# Minibinder mutations against a tetrapyrrole methylase domain-containing protein

The target was a tetrapyrrole methylase domain-containing protein from Gammaproteobacteria.

Target sequence: MQGSLVCTGTGITLGSHISPLSRSYIEQADVVFVLVADGITEKWIEQMNADVRSLQPYYQEGKSRMITYREMVAAMLAEVTAGKKVVGAFYGHPGVFAWVPHNAIEQARKLYHGYVGQFF

Starting minibinder: SIAQEEGLLIQVLEMDPALLSAPLRRLRRAALRYIARFREADRRGDDEGMERAMQGLDRVRRAVVREIRSQ

Modelled complex:
Amino acid sequence: MQGSLVCTGTGITLGSHISPLSRSYIEQADVVFVLVADGITEKWIEQMNADVRSLQPYYQEGKSRMITYREMVAAMLAEVTAGKKVVGAFYGHPGVFAWVPHNAIEQARKLYHGYVGQFF
Amino acid sequence: SIAQEEGLLIQVLEMDPALLSAPLRRLRRAALRYIARFREADRRGDDEGMERAMQGLDRVRRAVVREIRSQ
Repeated sequence: MQGSLVCTGTGITLGSHISPLSRSYIEQADVVFVLVADGITEKWIEQMNADVRSLQPYYQEGKSRMITYREMVAAMLAEVTAGKKVVGAFYGHPGVFAWVPHNAIEQARKLYHGYVGQFF
Repeated sequence: SIAQEEGLLIQVLEMDPALLSAPLRRLRRAALRYIARFREADRRGDDEGMERAMQGLDRVRRAVVREIRSQ
């Protein structure tokens, strides 16, 4: 089966709500990758899916940021290639840079015929 | 964590600059310049340029955290 990739935002303010559409994708995903600014939001997402994986451990002081970002993208795309429904939950894009979700979407669109989308 | 600190930087970038202290306004402007450089390098496929811009943005992130903690 072809995999799929959806990237969605969770907001950066404590108490931001996950939209009903984002929640539906998170609940239906085979695996959810998260990179969010607060532990409360991460806990909420963990309640919505049995396989939630943090991207935060890829960050390390002194490590190349571009290596970090490419590893995050590679982790997500590996599950897509395995035929999984993948969701990435990120802390939003209020006019600032969001390379990881955008690059994952771009690569997934070039390599796969399954559903690929984002909404924030 | 780095993700939490990036969240703080994003909040500074979203705030009305008039509500920021002078040091945070300066850091906000510096962050915007590095973000622009990163995006330009990404458009060109310039990996070294992207890396340099992120190193600058990381310096700004750490400075923002220090400034906020000083209050």

Every structure and outcome here reflects a prediction of the interface, not a lab result.

1. The E6->V + E14->I + D42->K variant was predicted to bind the target far worse than the starting design. It could not be placed reliably, so its contacts were unknown. In the binder's first helix, E6 had hydrogen-bonded to target Y59 and Y91 and formed a salt bridge with R65, none of which valine can do. Binder D42 had also hydrogen-bonded to target W99, so either loss may have mattered.

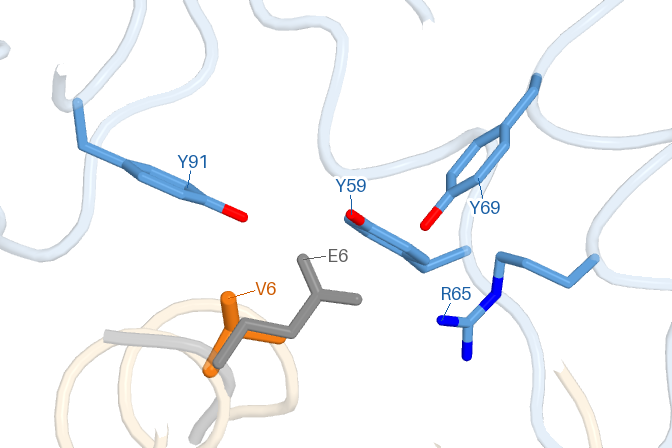
E6->V laid onto the earlier pose near target Y59, R65, Y69 and Y91, with the old side chain gray, the new one orange and target residues blue. These views use one predicted model apiece and draw its polar contacts as dashes; the discussion ignores those that don't recur across predictions.

2. D58->I was expected to leave the binder less able to bind the target. In the third helix, aspartate had formed a salt bridge with target R65, whereas isoleucine only rested against it. Some packing appeared elsewhere, but the arginine seemed to favor an opposite charge here.

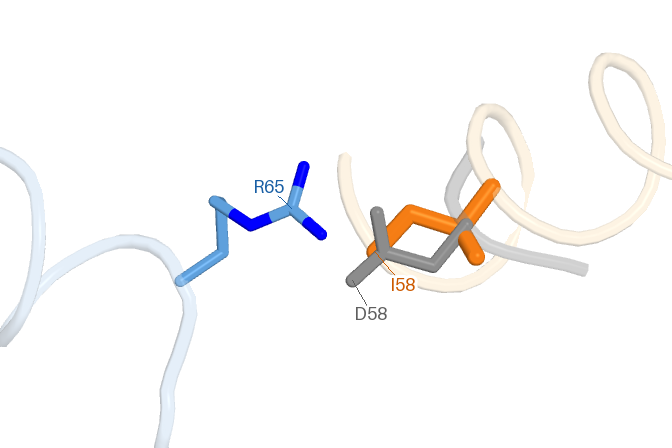
D58->I beside target R65.

3. R62->M rendered the binder neither more nor less potent at binding in the prediction, and was not kept. The third-helix arginine had paired with target E61, while methionine found no lasting partner. That salt bridge appeared dispensable, as solvent-exposed ion pairs often are.

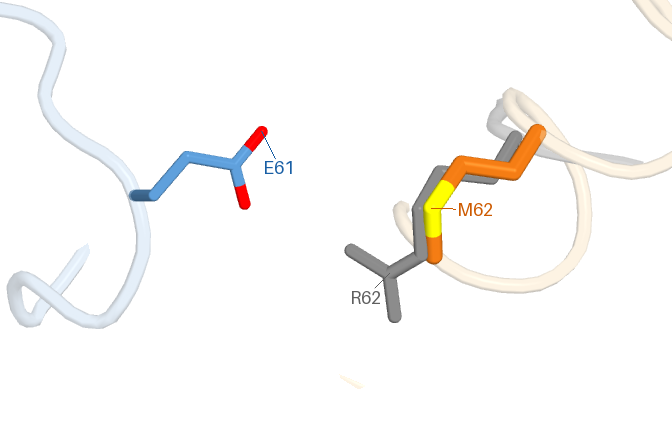
R62->M beside target E61.

4. The E6->N + D47->L + E51->S variant was expected to bind less tightly than the best design so far. Binder N6 kept both tyrosine hydrogen bonds and met target F97, but lost the R65 salt bridge. In the third helix, L47 gave up the salt bridge to target R70, and the short S51 lost the hydrogen bonds to target S64 and the M66 backbone. Several polar links went at once, leaving their separate costs unclear.

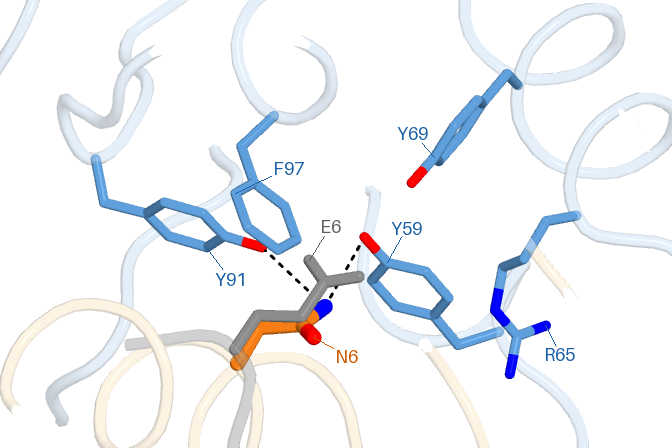
E6->N among target Y59, R65, Y69, Y91 and F97.

5. For E6->T + R39->Q + E51->R, the model expected binding to fall sharply. No dependable pose emerged. Binder R39 had only grazed target G95, but both glutamates had been well connected. Threonine may have been too short to reach the tyrosines, and arginine at 51 would have brought positive charge close to target R65.

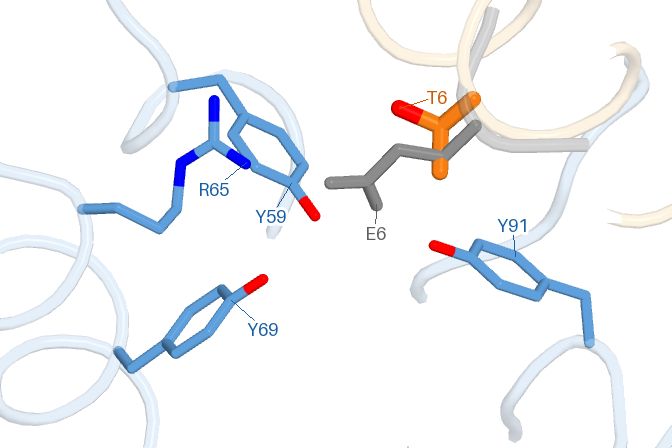
E6->T laid onto the earlier pose near target Y59, R65, Y69 and Y91.

6. The A3->P variant was predicted to bind the target better, and became the best design so far. Alanine, near the start of the first helix, had only brushed the surrounding target residues. Proline packed against L35, Q56, Y59 and Y91 of the target. Its ring is well tolerated in a helix's first turn and probably filled this hollow more fully, outweighing the loss of binder E6's hydrogen bond to target Y59.

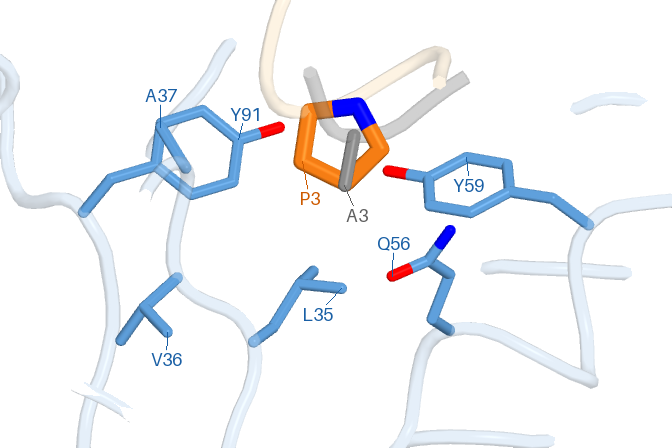
A3->P among target L35, V36, A37, Q56, Y59 and Y91.

7. E6->N + I10->V + E51->H was expected to leave the binder far less able to bind. The model found no convincing arrangement. Binder I10 had lain against target I12, Y91 and F97, a largely nonpolar patch that valine would cover less fully. Replacing E51 also put at risk its hydrogen bonds to target S64 and the backbone of R65 and M66.

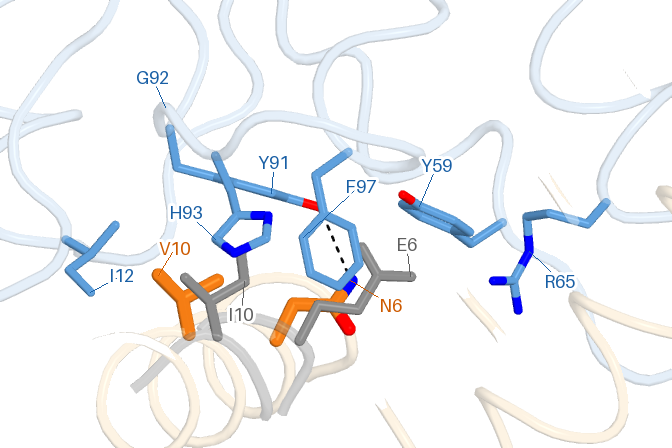
I10->V and E6->N near target I12, Y59, R65, Y91, H93 and F97.

8. I2->V + I35->L + F38->I rendered the binder far less potent in the prediction. The complex was too uncertain to read. All three mutations stayed hydrophobic, but binder I2 had packed against target Y59, and F38, in the second helix, against target M66 and W99. Smaller side chains may have left gaps, suggesting that shape mattered as well as hydrophobicity.

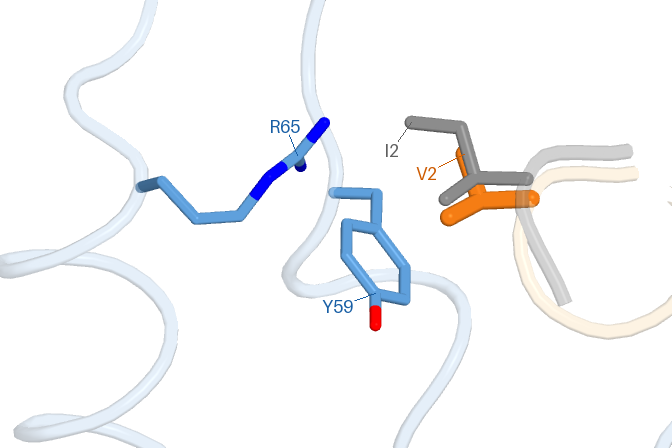
I2->V near target Y59 and R65.

9. The P3->F variant was expected to bind less tightly than the best design so far. Phenylalanine reached target V36 and A37 but lost proline's contact with Y91. Binder E6 also shifted from target Y91 to Y59. The larger ring apparently fitted the hollow less well and unsettled its neighbors.

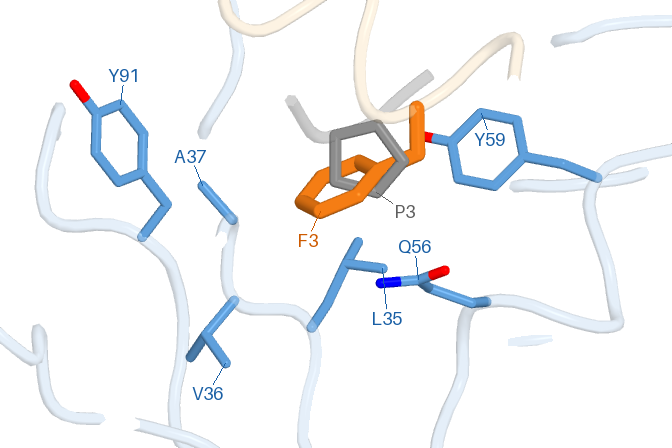
P3->F among target L35, V36, A37, Q56, Y59 and Y91.

10. For I2->L + P3->R + M54->N, the model expected a steep fall in binding. Binder L2 and N54 still packed against target Y59 and R65, respectively. Binder R3 reached target V36 and A37 and formed a salt bridge with E42, but abandoned all of proline's packing partners. That exchange was a plausible cause, though it was not tested alone.

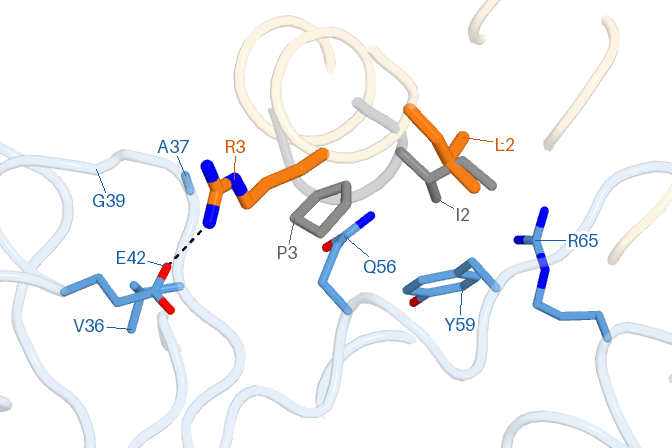
P3->R and I2->L near target V36, A37, E42, Q56, Y59 and R65.

11. The I2->D + P3->E + Q4->E variant was predicted to bind far worse. Its position on the target was unresolved. The mutations put a run of acids where binder I2 and P3 had packed against target Y59 and its neighbors. Stripping water from carboxylates is costly, which may have made them a poor match for that surface.

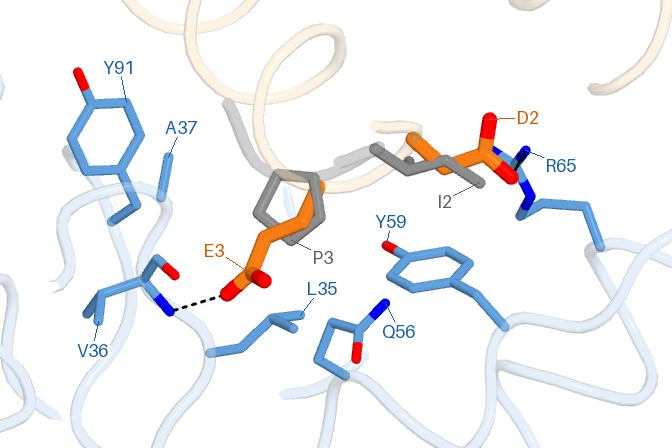
P3->E and I2->D near target L35, Q56, Y59, R65 and Y91.

12. E6->W + M54->W + D58->Q was expected to leave the binder much less able to bind. No trustworthy pose was obtained. All three original residues had contacted target R65, two through salt bridges. Removing both charges while adding two bulky rings probably left the arginine crowded and poorly compensated.

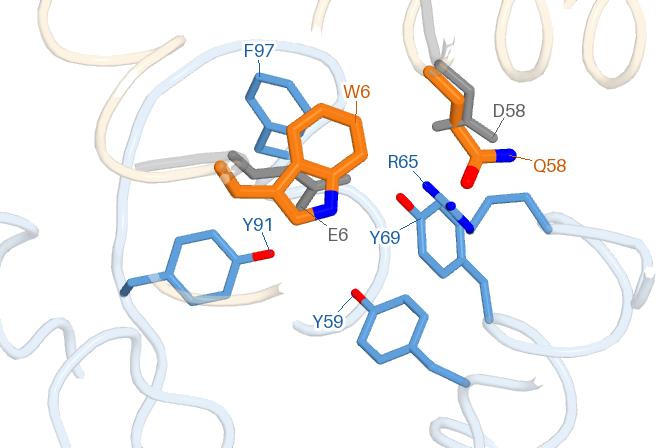
E6->W and D58->Q laid onto the earlier pose near target Y59, R65, Y69, Y91 and F97.

13. L9->F + E14->Q + E51->M rendered the binder far less potent in the prediction. The model could not settle on a placement. Methionine lacks the oxygens with which binder E51 had held the target's S64 to M66 stretch. A larger ring at binder position 9 may also have crowded target F97, where leucine had fitted.

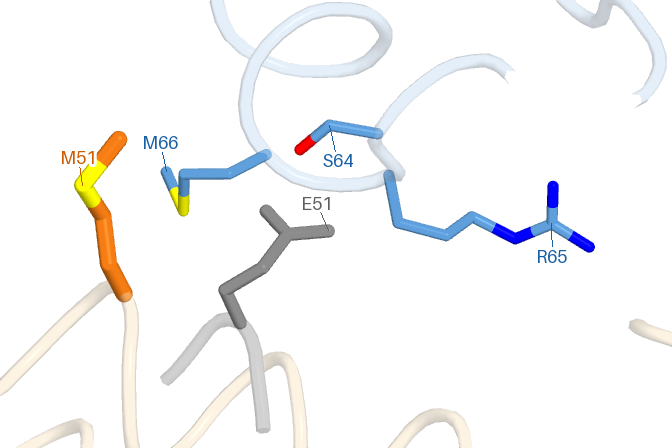
E51->M near target S64, R65 and M66.

14. The E14->Y variant was expected to bind less tightly than the best design so far. Late in the first helix, glutamate had scarcely reached the target, whereas tyrosine packed against I12, H93 and P94. However, binder P3 and E6 both lost their packing against target Y91. The new contact may have come at the expense of the helix's other end.

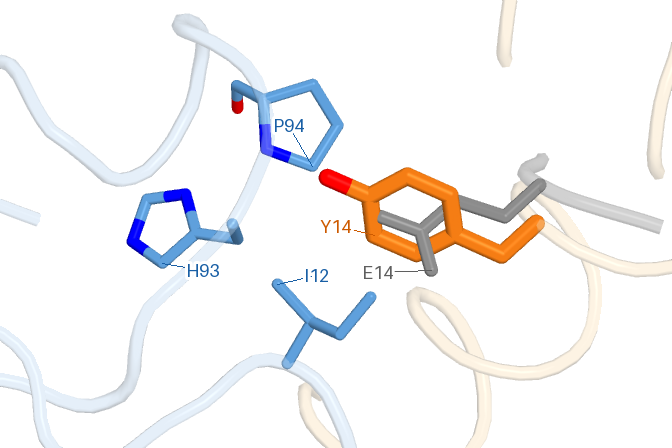
E14->Y beside target I12, H93 and P94.

15. For D47->Q + L57->M + D58->E, the model expected binding to drop sharply. The binder shifted on the target. Its Q47 hydrogen-bonded to target N103 instead of pairing with R70, M57 left target F97, and E58 met the backbone of target R65 without a salt bridge. Binder I2 and P3 also lost packing partners, so the disruption reached well beyond the mutated helix.

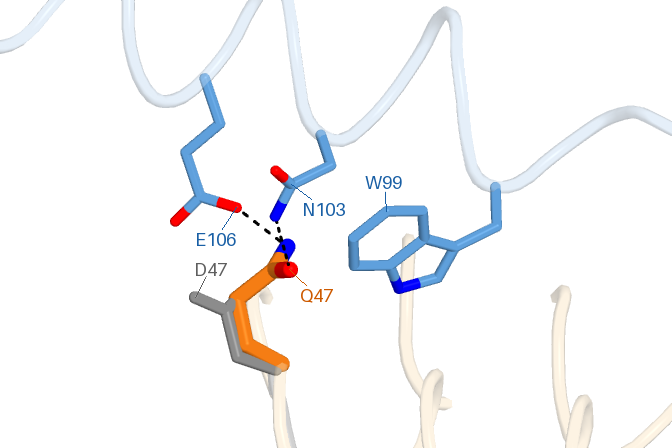
D47->Q near target W99, N103 and E106, with the old binder laid onto the new pose.

16. The R61->Y variant was predicted to bind far worse. The third-helix arginine had sat near the like charge of target R65, so removing it might have seemed helpful. Tyrosine made no persistent contact, and binder E6, L9 and I10 all lost target F97, although new contacts formed elsewhere. The local contacts did not explain this rearrangement.

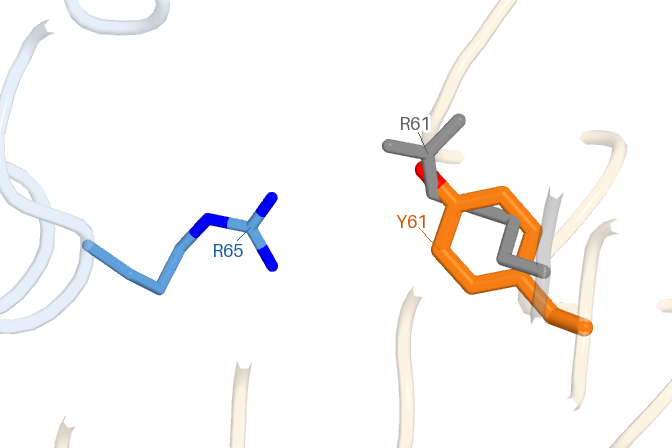
R61->Y beside target R65.

17. I2->D + E6->D + P17->A was expected to leave the binder far less able to bind. Binder D2 lost isoleucine's packing against target Y59. The shorter D6 kept target Y91 and F97 but lost the R65 salt bridge, and binder I10 came away from target I12. Loop position 17 had no stable contact either way, so weaker first-helix anchoring seemed the likelier cause.

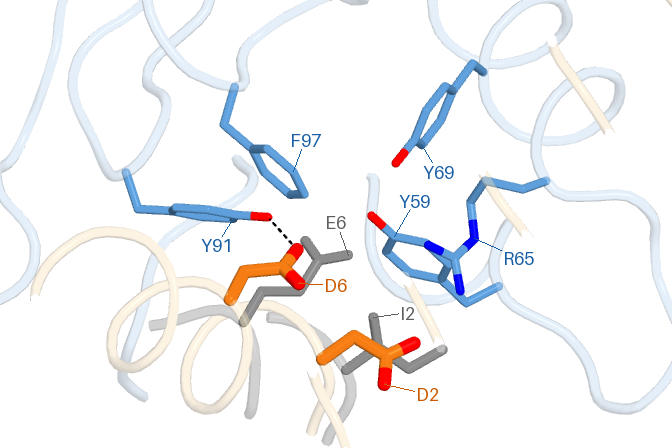
E6->D and I2->D near target Y59, R65, Y69, Y91 and F97.

18. E6->N + E14->R + D47->E rendered the binder more potent in the prediction, and all three mutations were carried forward. Binder N6 kept the hydrogen bond to target Y91 and the F97 contact, showing that its position could do without the R65 salt bridge. Binder R14 gained a hydrogen bond to the target's G92 backbone, and the longer E47 kept the R70 salt bridge while adding packing against M66. Either addition could have contributed.

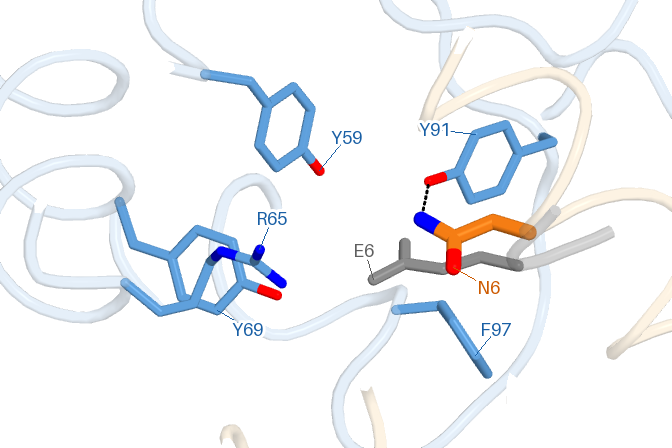
E6->N among target Y59, R65, Y69, Y91 and F97.

19. The R39->Q + E48->A + M54->H variant was expected to bind more tightly than the best design so far, and was kept. Binder H54 lost methionine's contact with target V96 but still packed against R65 and Y69, and its polar ring added a hydrogen bond to Y69. Positions 39 and 48 had little or no target contact before or after. Elsewhere, binder R14 hydrogen-bonded to target H93, while I35 and L57 met target V96. Histidine offered the most direct explanation, but was not tested alone.

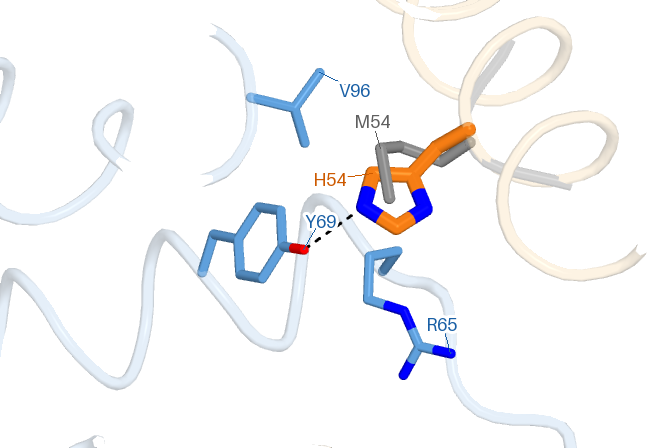
M54->H beside target R65, Y69 and V96.

The best design overall was variant 19, carrying A3->P + E6->N + E14->R + R39->Q + D47->E + E48->A + M54->H. It was predicted to bind far better than the starting design, with a confidently modelled interface.

Final sequence: SIPQENGLLIQVLRMDPALLSAPLRRLRRAALRYIARFQEADRRGDEAGMERAHQGLDRVRRAVVREIRSQ

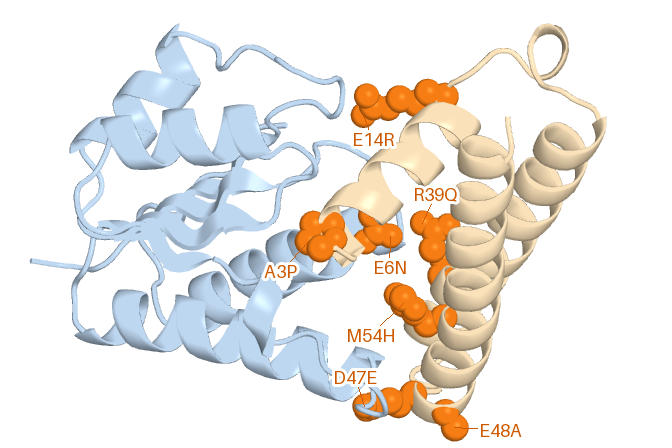
The final complex, with the target pale blue, the binder pale orange and side chains that differ from the start as orange spheres.

The predictions favored a closely fitted first helix: I2 against target Y59, a compact P3 among target L35, Q56, Y59 and Y91, and aliphatic L9, I10 and L13 over target F97. Binder position 6 suited a hydrogen-bonding partner for target Y91, either glutamate or asparagine, and R14 supplied hydrogen bonds to target G92 and H93.

In the other helices, the favored designs covered target M66 and W99 with binder F38 and M50, and hydrogen-bonded to W99 through D42. They placed acids at binder positions 47, 51 and 58, facing target R70, the S64 to M66 stretch and R65, respectively, with H54 hydrogen-bonding to target Y69.

The predictions disfavored large aromatics at binder positions 3 and 14, isoleucine at 58 and tyrosine at 61. Variants that put charges at 2 or 3, or replaced E51, also fared worse, though always with other mutations present. Added contacts tended to be favored only when the existing packing around target Y91 and F97 largely survived.